User: One side chain stands out at this site: a tyrosine in the first CDR of a nanobody, set against a greasy stretch of target helix. The target is a pentatricopeptide repeat-containing protein from Pentapetalae, possibly just one domain of it. I'd like to ask how replacements there and elsewhere change the binder. Here are the sequences.
Target: MELFCSLPNKGLQPDVWTYNIMIKGLCKERLTNEACILLEQIDGNCCPPNDVTYNTIIKGLLQNNETSKAMKYLQMMVGKGFLTDATIAAMCVDMLSADKIEKNV
Starting nanobody: QVQLVESGGGLVQAGDSLRLSCAASGRTFSIYVMGWFRQAPGKERERVASIDGYSGSTDYADSVKGRFTISRDNAKRTLYLQMNTLKPEDTAVYYCAAVSFTSEKYWGQGTQVTVSS

Predicted complex (target, then binder):
């Protein structure tokens, strides 16, 4: 049986669309720990995360310089077969612009 | 570990084309994204183009859109940058770079591209 949360079917329970908006807002406010906690809470309840959920939190973490956390979620996302947003790849490459070039010779 | 080696740079005239290659070796299966960067004398290093190793999605800097094309050959483990309609402002050292799923960053040694008027 597939479990989902819908306002019309479940009273006042938020759906995955509402949670995705909340995650995006938390990341914009630099509350990335709260966004991660929210994602873990919806993963353990009737609103499992979808590809938009993962893409949203990964972009938010990258924008807040939490690269290790972002790559962890990205690896989980790819392992689940979800489609990645092309922006994530571009953001990862942009982080290289600030990287120091190894001393040669 | 991943090793990246660029080739294909040189001296060309404005309007010419040039194709850069980046041979990747080692644990290349761990690479998430690859790209090309360039650094002109006296300027900051800038992103030129990138490609997602998982989805194949590409992205380009505005200054090269329509002129440059990034691609890869997974069988040869080689990344390419086709540079068409070259301009003197494209003169730079071009670097191949990659990011792994464990956030490790890899750089090639660079290849010089010089475009004369």
């Amino acid at each position: 049986m597939e479990l989902f949360c819908s306002l019309p079917n479940k009273g006042l329970q938020p759906d995955v669309w509402t949670y995705n908006i909340m995650i995006k807002g938390l990341c914009k406010e630099r509350l990335t720990n709260e966004a991660c906690i929210l994602l873990e809470q919806i993963d353990g309840n009737c609103c499992p995360p979808n590809d938009v959920t993962y893409n949203t939190i990964i972009k938010g973490l990258l924008q807040n310089n939490e690269t290790s956390k972002a790559m962890k979620y990205l690896q989980m996302m790819v392992g689940k077969g979800f489609l990645t947003d092309a922006t994530i790849a571009a953001m990862c490459v942009d982080m290289l612009s600030a990287d120091k070039i190894e001393k040669n010779v | 570990q991943v090793q990246l080696v660029e080739s294909g740079g040189g001296l060309v005239q404005a309007g010419d084309s040039l194709r850069l290659s980046c041979a990747a070796s080692g644990r290349t299966f761990s690479i998430y994204v690859m790209g090309w960067f360039r650094q002109a004398p006296g300027k900051e290093r800038e992103r030129v183009a990138s490609i997602d190793g998982y989805s194949g999605s590409t992205d380009y800097a505005d200054s090269v859109k329509g002129r440059f094309t990034i691609s890869r050959d997974n069988a040869k483990r080689t990344l390419y940058l086709q540079m068409n309609t070259l301009k003197p402002e494209d003169t730079a050292v071009y670097y191949c770079a990659a990011v792994s799923f464990t956030s490790e960053k890899y750089w090639g040694q660079g290849t010089q591209v010089t475009v004369s008027s």

Advisor: Residues count sequentially along each chain, not by an antibody scheme. None of these binders has been made or tested; the structures and the binding effects are all computed. The tyrosine is the binder's Y32, and in the starting model it touches the target's M71, L74, I88, A89 and C92. The starting design is the first running best.

User: Begin with V33I/K105L. How does predicted binding shift, if at all?

Advisor: In the starting design, the binder's V33, in CDR1, touches the target's A89 and V93. Its K105, in CDR3, lies against the target's L96 and D99. Predicted binding shifts downward, so the starting design stays. The variant has no trustworthy modelled placement, so there are no new contacts to read. Losing lysine's positive charge beside the acidic D99 may hurt, but the two replacements came together and the blame can't be divided.

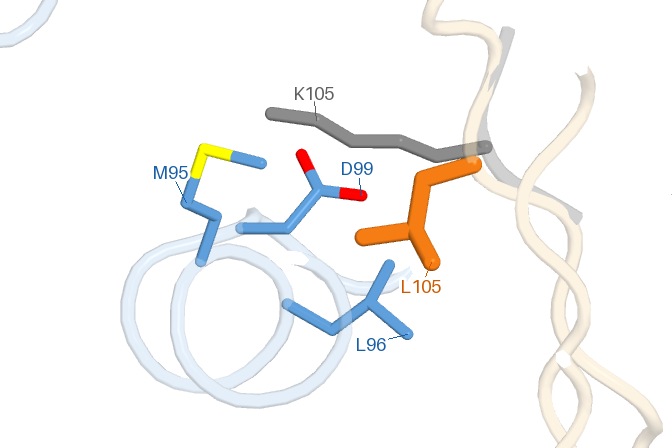
Close-up of K105L, laid onto the earlier design's pose, near the target's M95, L96 and D99; the old side chain is gray, the new one orange and the target blue. Each close-up shows one of several predicted models, with close polar atoms joined by dashes; the description keeps to bonds found in a majority of the models.

User: Claim: the Y32W/S57L variant is predicted to be a better binder than the running best. Agree or disagree?

Advisor: Y32 has the five contacts already listed, and the binder's S57, in CDR2, touches the target's A86. Disagree; it is predicted to bind worse, and the running best is unchanged. Neither new side chain can be placed reliably. Tryptophan is larger than tyrosine and may not fit the same space, though S57L could equally be at fault.

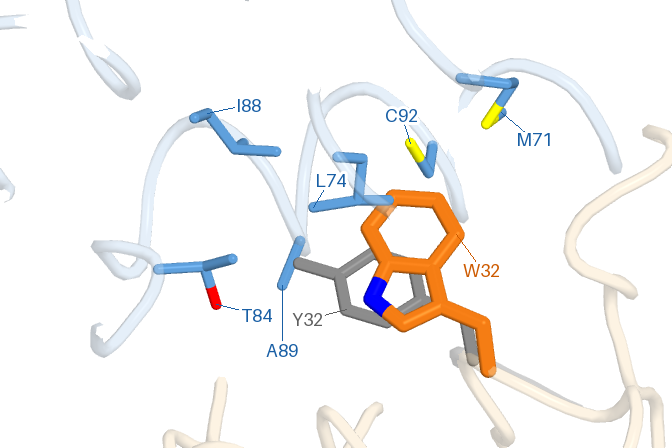
Close-up of Y32W near the target's M71, L74, T84, I88, A89 and C92.

User: Now S103A, in CDR3. Does predicted binding to the target drop?

Advisor: The binder's S103 has only light contact with the target's T67, S68 and M71. No, predicted binding climbs, and S103A is carried forward. A103 still lies loosely near T67 and M71, while the binder's R47 loses its salt bridge with the target's D94. The gain therefore comes without a richer set of contacts. One possible reason is that alanine, lacking serine's polar hydroxyl, is more at ease near a methionine.

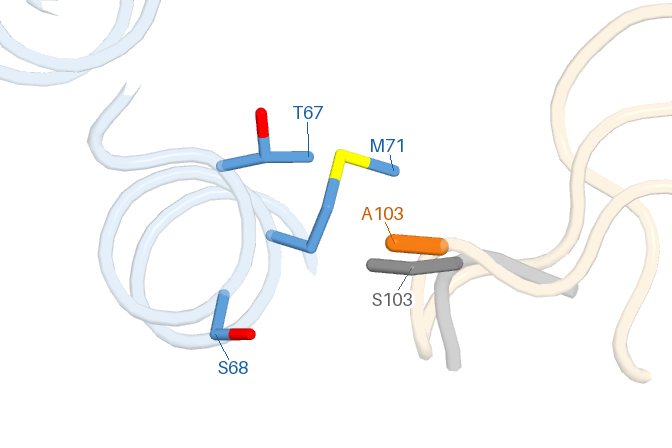
Close-up of S103A near the target's T67, S68 and M71.

User: With S103A in place, does the A97T variant outperform the running best at predicted binding?

Advisor: The binder's A97, also in CDR3, rests against the target's L96. No, it is predicted to underperform, and A97 stays. T97 touches the same leucine, so the contacts don't explain the loss. Threonine's extra bulk and polarity may be unwelcome there, but that is only an inference.

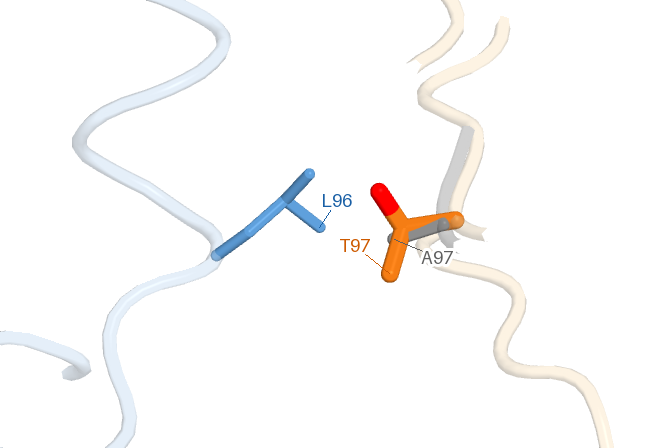
Close-up of A97T near the target's L96.

User: Imagine a binder that differs from the running best only by Y32N/Y54D. How would its predicted affinity compare?

Advisor: In the current model, Y32 touches the target's L74, T84, I88, A89 and C92, with hydrogen bonds to T84 and to the backbone of A89. The binder's Y54, in CDR2, touches the target's V78. Predicted affinity is much lower, so both tyrosines stay. No dependable placement emerges for either new residue. Two aromatic rings are swapped for small polar or charged groups, a likely cost beside such greasy neighbors, but the pair doesn't show how much each contributes.

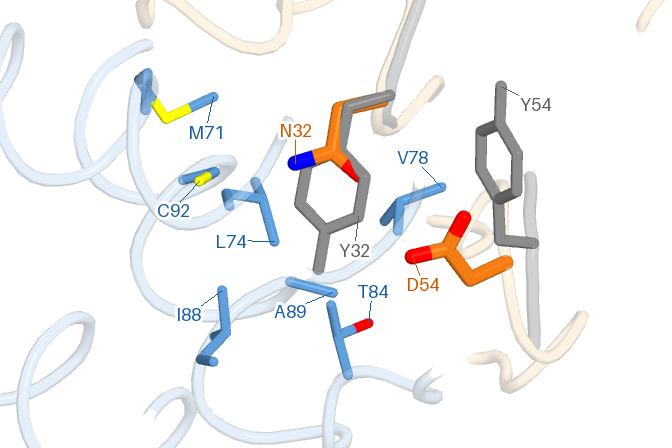
Close-up of Y32N/Y54D, laid onto the earlier design's pose, near the target's M71, L74, V78, T84, I88, A89 and C92.

User: How does predicted binding shift, if at all, with F29S/S57R?

Advisor: The binder's F29, in CDR1, has no steady contact with the target, and S57 only grazes the target's A86. Predicted binding shifts upward, and both replacements are carried forward. S29 still makes no steady contact, while R57 now lies firmly against A86. Elsewhere, Y32 touches M71 again and A103 gains T67, but the binder's V33 and F37 let go of the target's V93. Arginine's longer side chain may help by reaching more of the target, yet F29S was not tried alone, so the credit remains shared.

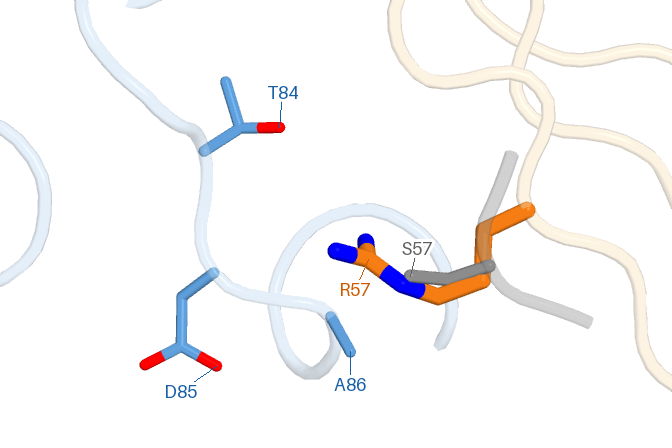
Close-up of S57R near the target's T84, D85 and A86.

User: Claim: on this new running best, Y32D is predicted to bind better. Agree or disagree?

Advisor: Y32 now touches the target's M71, L74, I88, A89 and C92. Disagree; it is predicted to bind far worse, and Y32 stays. The variant yields no reliable pose. Here the replacement stands alone, so the loss belongs to it: aspartate probably fails because it puts a negative charge, and no ring, among mostly nonpolar side chains.

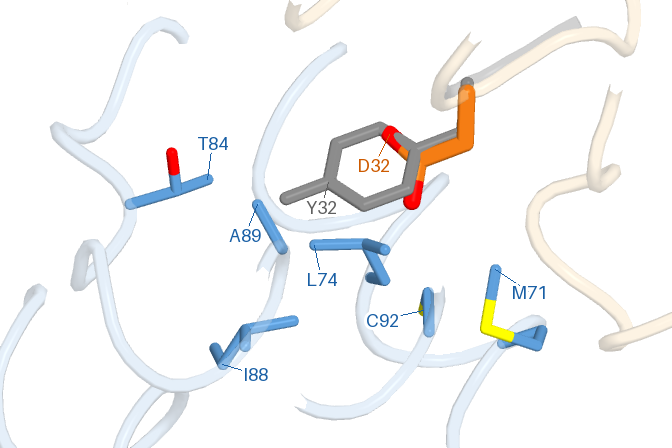
Close-up of Y32D, laid onto the earlier design's pose, near the target's M71, L74, T84, I88, A89 and C92.

User: Judge the Y54E/F101S variant: does predicted binding drop?

Advisor: Y54 touches the target's V78, and the binder's F101, in CDR3, covers the target's L74, Q75 and V78. Yes, it drops, and the running best stands. E54 gains a hydrogen bond to the target's T84, but S101 keeps only loose contact with M71 and Q75. Y32 loses M71, V33 picks up V93, and A103 trades T67 for M71. The likely cost is the loss of two aromatic side chains beside V78, which one new hydrogen bond doesn't appear to repay. The variant can't say which loss matters more.

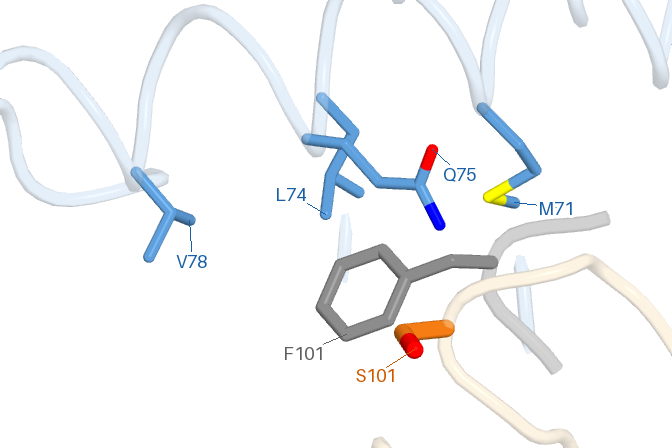
Close-up of F101S near the target's M71, L74, Q75 and V78.

User: Does D52S, in CDR2, outperform the running best at predicted binding?

Advisor: The binder's D52 lies against the target's A89; in the starting model it also had a hydrogen bond to T84. No, D52S is predicted to underperform, and the aspartate stays. S52 sits only loosely near T84 and A89. Y32 swaps M71 for T84, A103 loses T67, and V33 and F37 both regain V93. Serine is smaller and uncharged, so a weaker hold at this spot is a plausible reason, though the changes elsewhere blur the picture.

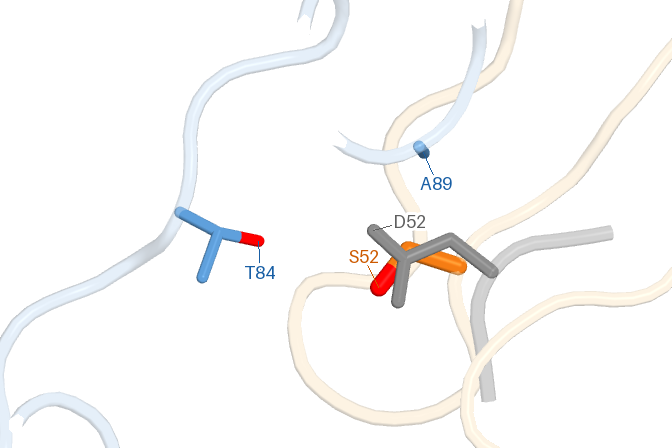
Close-up of D52S near the target's T84 and A89.

User: Picture the running best with only A103Q added. How would its predicted affinity compare?

Advisor: A103, the alanine carried forward earlier, now touches the target's T67. Predicted affinity is much lower, so alanine stays. The model finds no pose worth trusting for Q103. Glutamine is both longer and more polar than alanine, and this spot may have room for neither property.

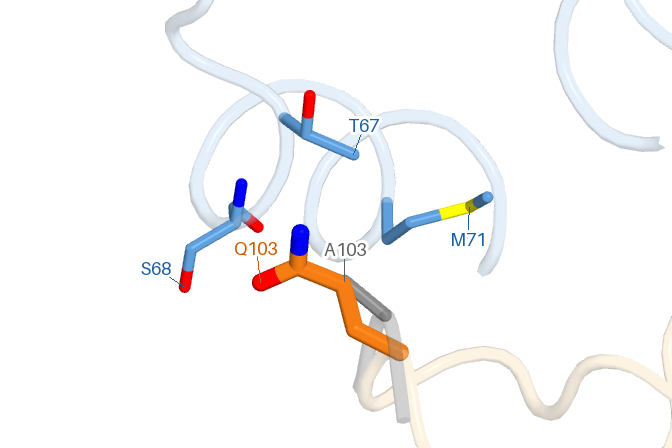
Close-up of A103Q near the target's T67, S68 and M71.

User: Back to CDR1: how does predicted binding shift, if at all, with Y32V?

Advisor: The tyrosine's contacts are still M71, L74, I88, A89 and C92 on the target. Predicted binding shifts sharply downward, and Y32 stays. No firm placement is available for V32. Valine is nonpolar, so greasiness alone seems not to be enough; it is also much smaller than tyrosine and has no ring.

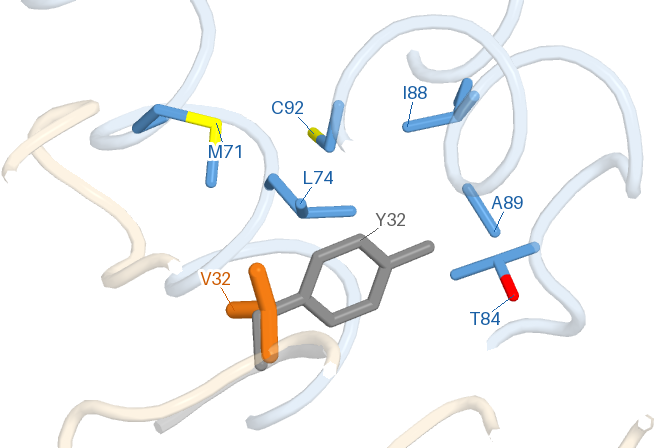
Close-up of Y32V, laid onto the earlier design's pose, near the target's M71, L74, T84, I88, A89 and C92.

User: Leucine is bigger than valine. Claim: Y32L is predicted to be a better binder than the running best. Agree or disagree?

Advisor: It would replace the same tyrosine, with the same five target contacts. Disagree; it is predicted to bind far worse, and the running best holds. Once more the modelled position of the new residue can't be relied on. Leucine's added bulk doesn't rescue the site, which suggests that the flat aromatic ring itself matters.

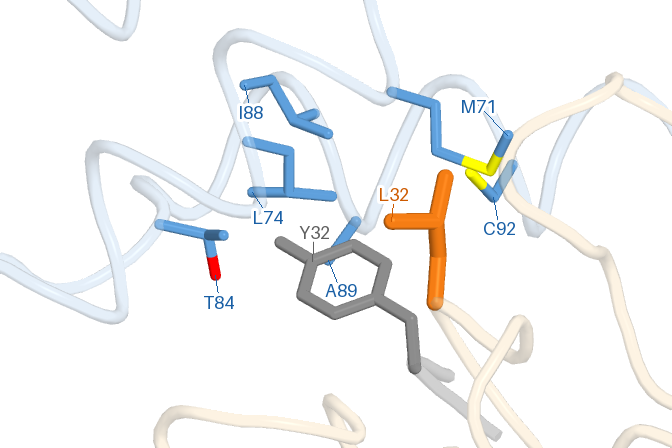
Close-up of Y32L near the target's M71, L74, T84, I88, A89 and C92.

User: Judge S100V, in CDR3: does predicted binding drop?

Advisor: The binder's S100 makes only glancing contact with the target's M71. No, predicted binding holds roughly steady, and S100 is kept. V100 is just as loosely placed near M71, while V33 gains A89 and A103 loses T67. A side chain this marginal to the interface probably has little influence either way.

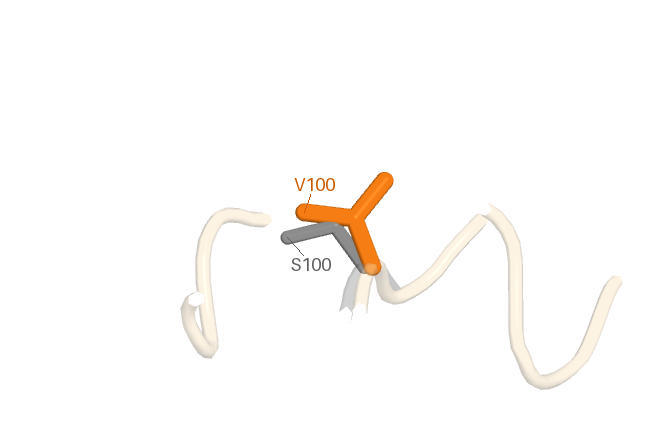
Close-up of S100V, where no target residue is close enough to be drawn.

User: Phenylalanine keeps the ring at position 32. Does Y32F outperform the running best at predicted binding?

Advisor: Y32 starts from those same five contacts: M71, L74, I88, A89 and C92. No, it is predicted to underperform, so tyrosine stays. The loss is plain, but not as large as with aspartate, valine or leucine. F32 is placed against L74, T84, I88, A89 and C92, giving up M71 and gaining T84. Because the two side chains differ only by a hydroxyl, that polar group probably contributes something beyond the ring.

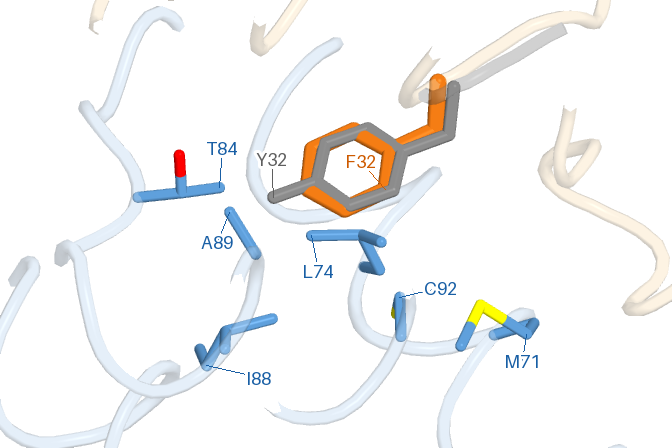
Close-up of Y32F near the target's M71, L74, T84, I88, A89 and C92.

User: Imagine the running best changed only by K105R. How would its predicted affinity compare?

Advisor: K105 touches the target's L96 and D99 and forms a salt bridge with D99. Predicted affinity is comparable, roughly unchanged, and lysine is kept. R105 preserves both contacts and the salt bridge, and V33 gains V93. Since both side chains are positively charged, either can presumably answer the aspartate.

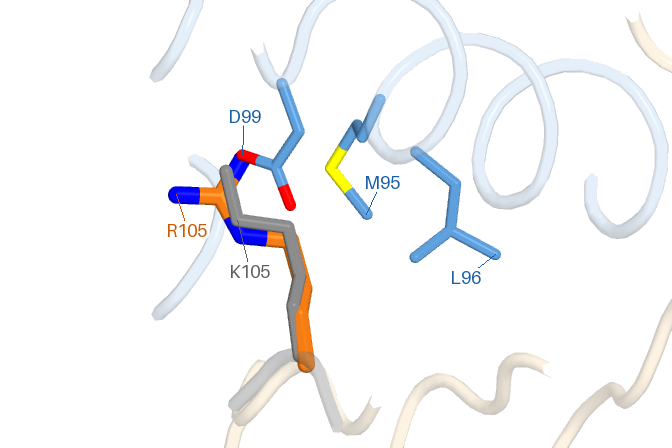
Close-up of K105R near the target's M95, L96 and D99.

User: And V99F, in CDR3: how does predicted binding shift, if at all?

Advisor: The binder's V99 touches the target's M95 and L96. Predicted binding shifts upward, and V99F is carried forward. F99 keeps both contacts and adds M71 and C92; V33 gains A89 and K105 gains M95. The larger, nonpolar ring probably helps by covering more of this greasy surface.

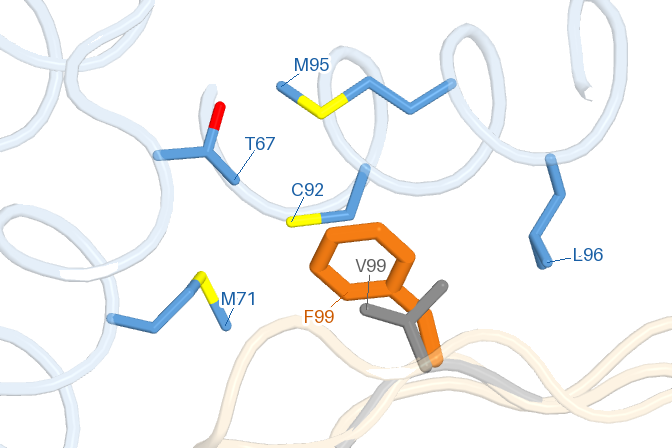
Close-up of V99F near the target's T67, M71, C92, M95 and L96.

User: Where does that leave the design, and what does this target want from a binder?

Advisor: The overall best carries F29S, S57R, V99F and S103A, and is predicted to bind far better than the starting design. Its modelled interface earns only moderate confidence.
Final nanobody: QVQLVESGGGLVQAGDSLRLSCAASGRTSSIYVMGWFRQAPGKERERVASIDGYSGRTDYADSVKGRFTISRDNAKRTLYLQMNTLKPEDTAVYYCAAFSFTAEKYWGQGTQVTVSS

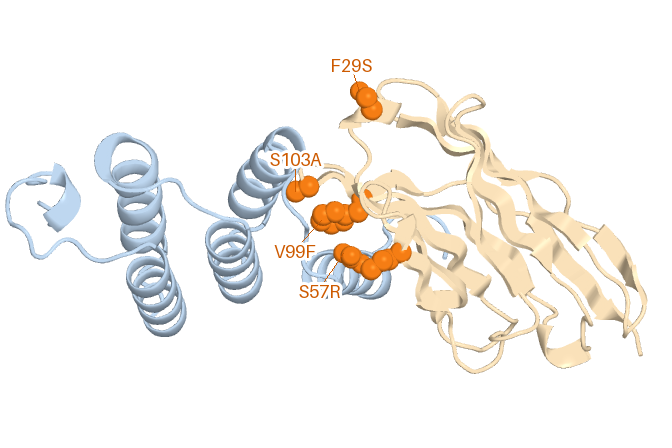
The whole final complex, with the target pale blue, the binder pale orange and the side chains that differ from the start shown as orange spheres.

The predictions favor a binder that lays aromatic side chains over the target's nonpolar helix surface and places a few polar or charged groups around it.

Position 32 is the most thoroughly explored. Tyrosine is favored over everything tried: phenylalanine costs something, while aspartate, valine and leucine cost a great deal. Asparagine and tryptophan also appeared in losing variants, but each had a partner. The target's M71, L74, I88, A89 and C92 seem to call for a ring, with a hydroxyl on it.

In CDR3, position 99 favors a large aromatic residue over valine, against M71, C92, M95 and L96. Position 103 favors small, nonpolar alanine over serine, and long, polar glutamine is best avoided. Alanine is also preferred to threonine at 97. Position 105 appears to want a positive charge facing D99, since lysine and arginine perform alike; leucine was tried only alongside V33I. Position 100 has little effect in the one replacement tried.

In CDR2, aspartate is favored over serine at 52. Arginine at 57 is promising, where the final model has it touching A86 and bonding to the backbone of T84, but it arrived with F29S. Aromatic residues at 54 and 101 look worth keeping near V78, though they were only ever replaced in combination, so their separate worth remains uncertain.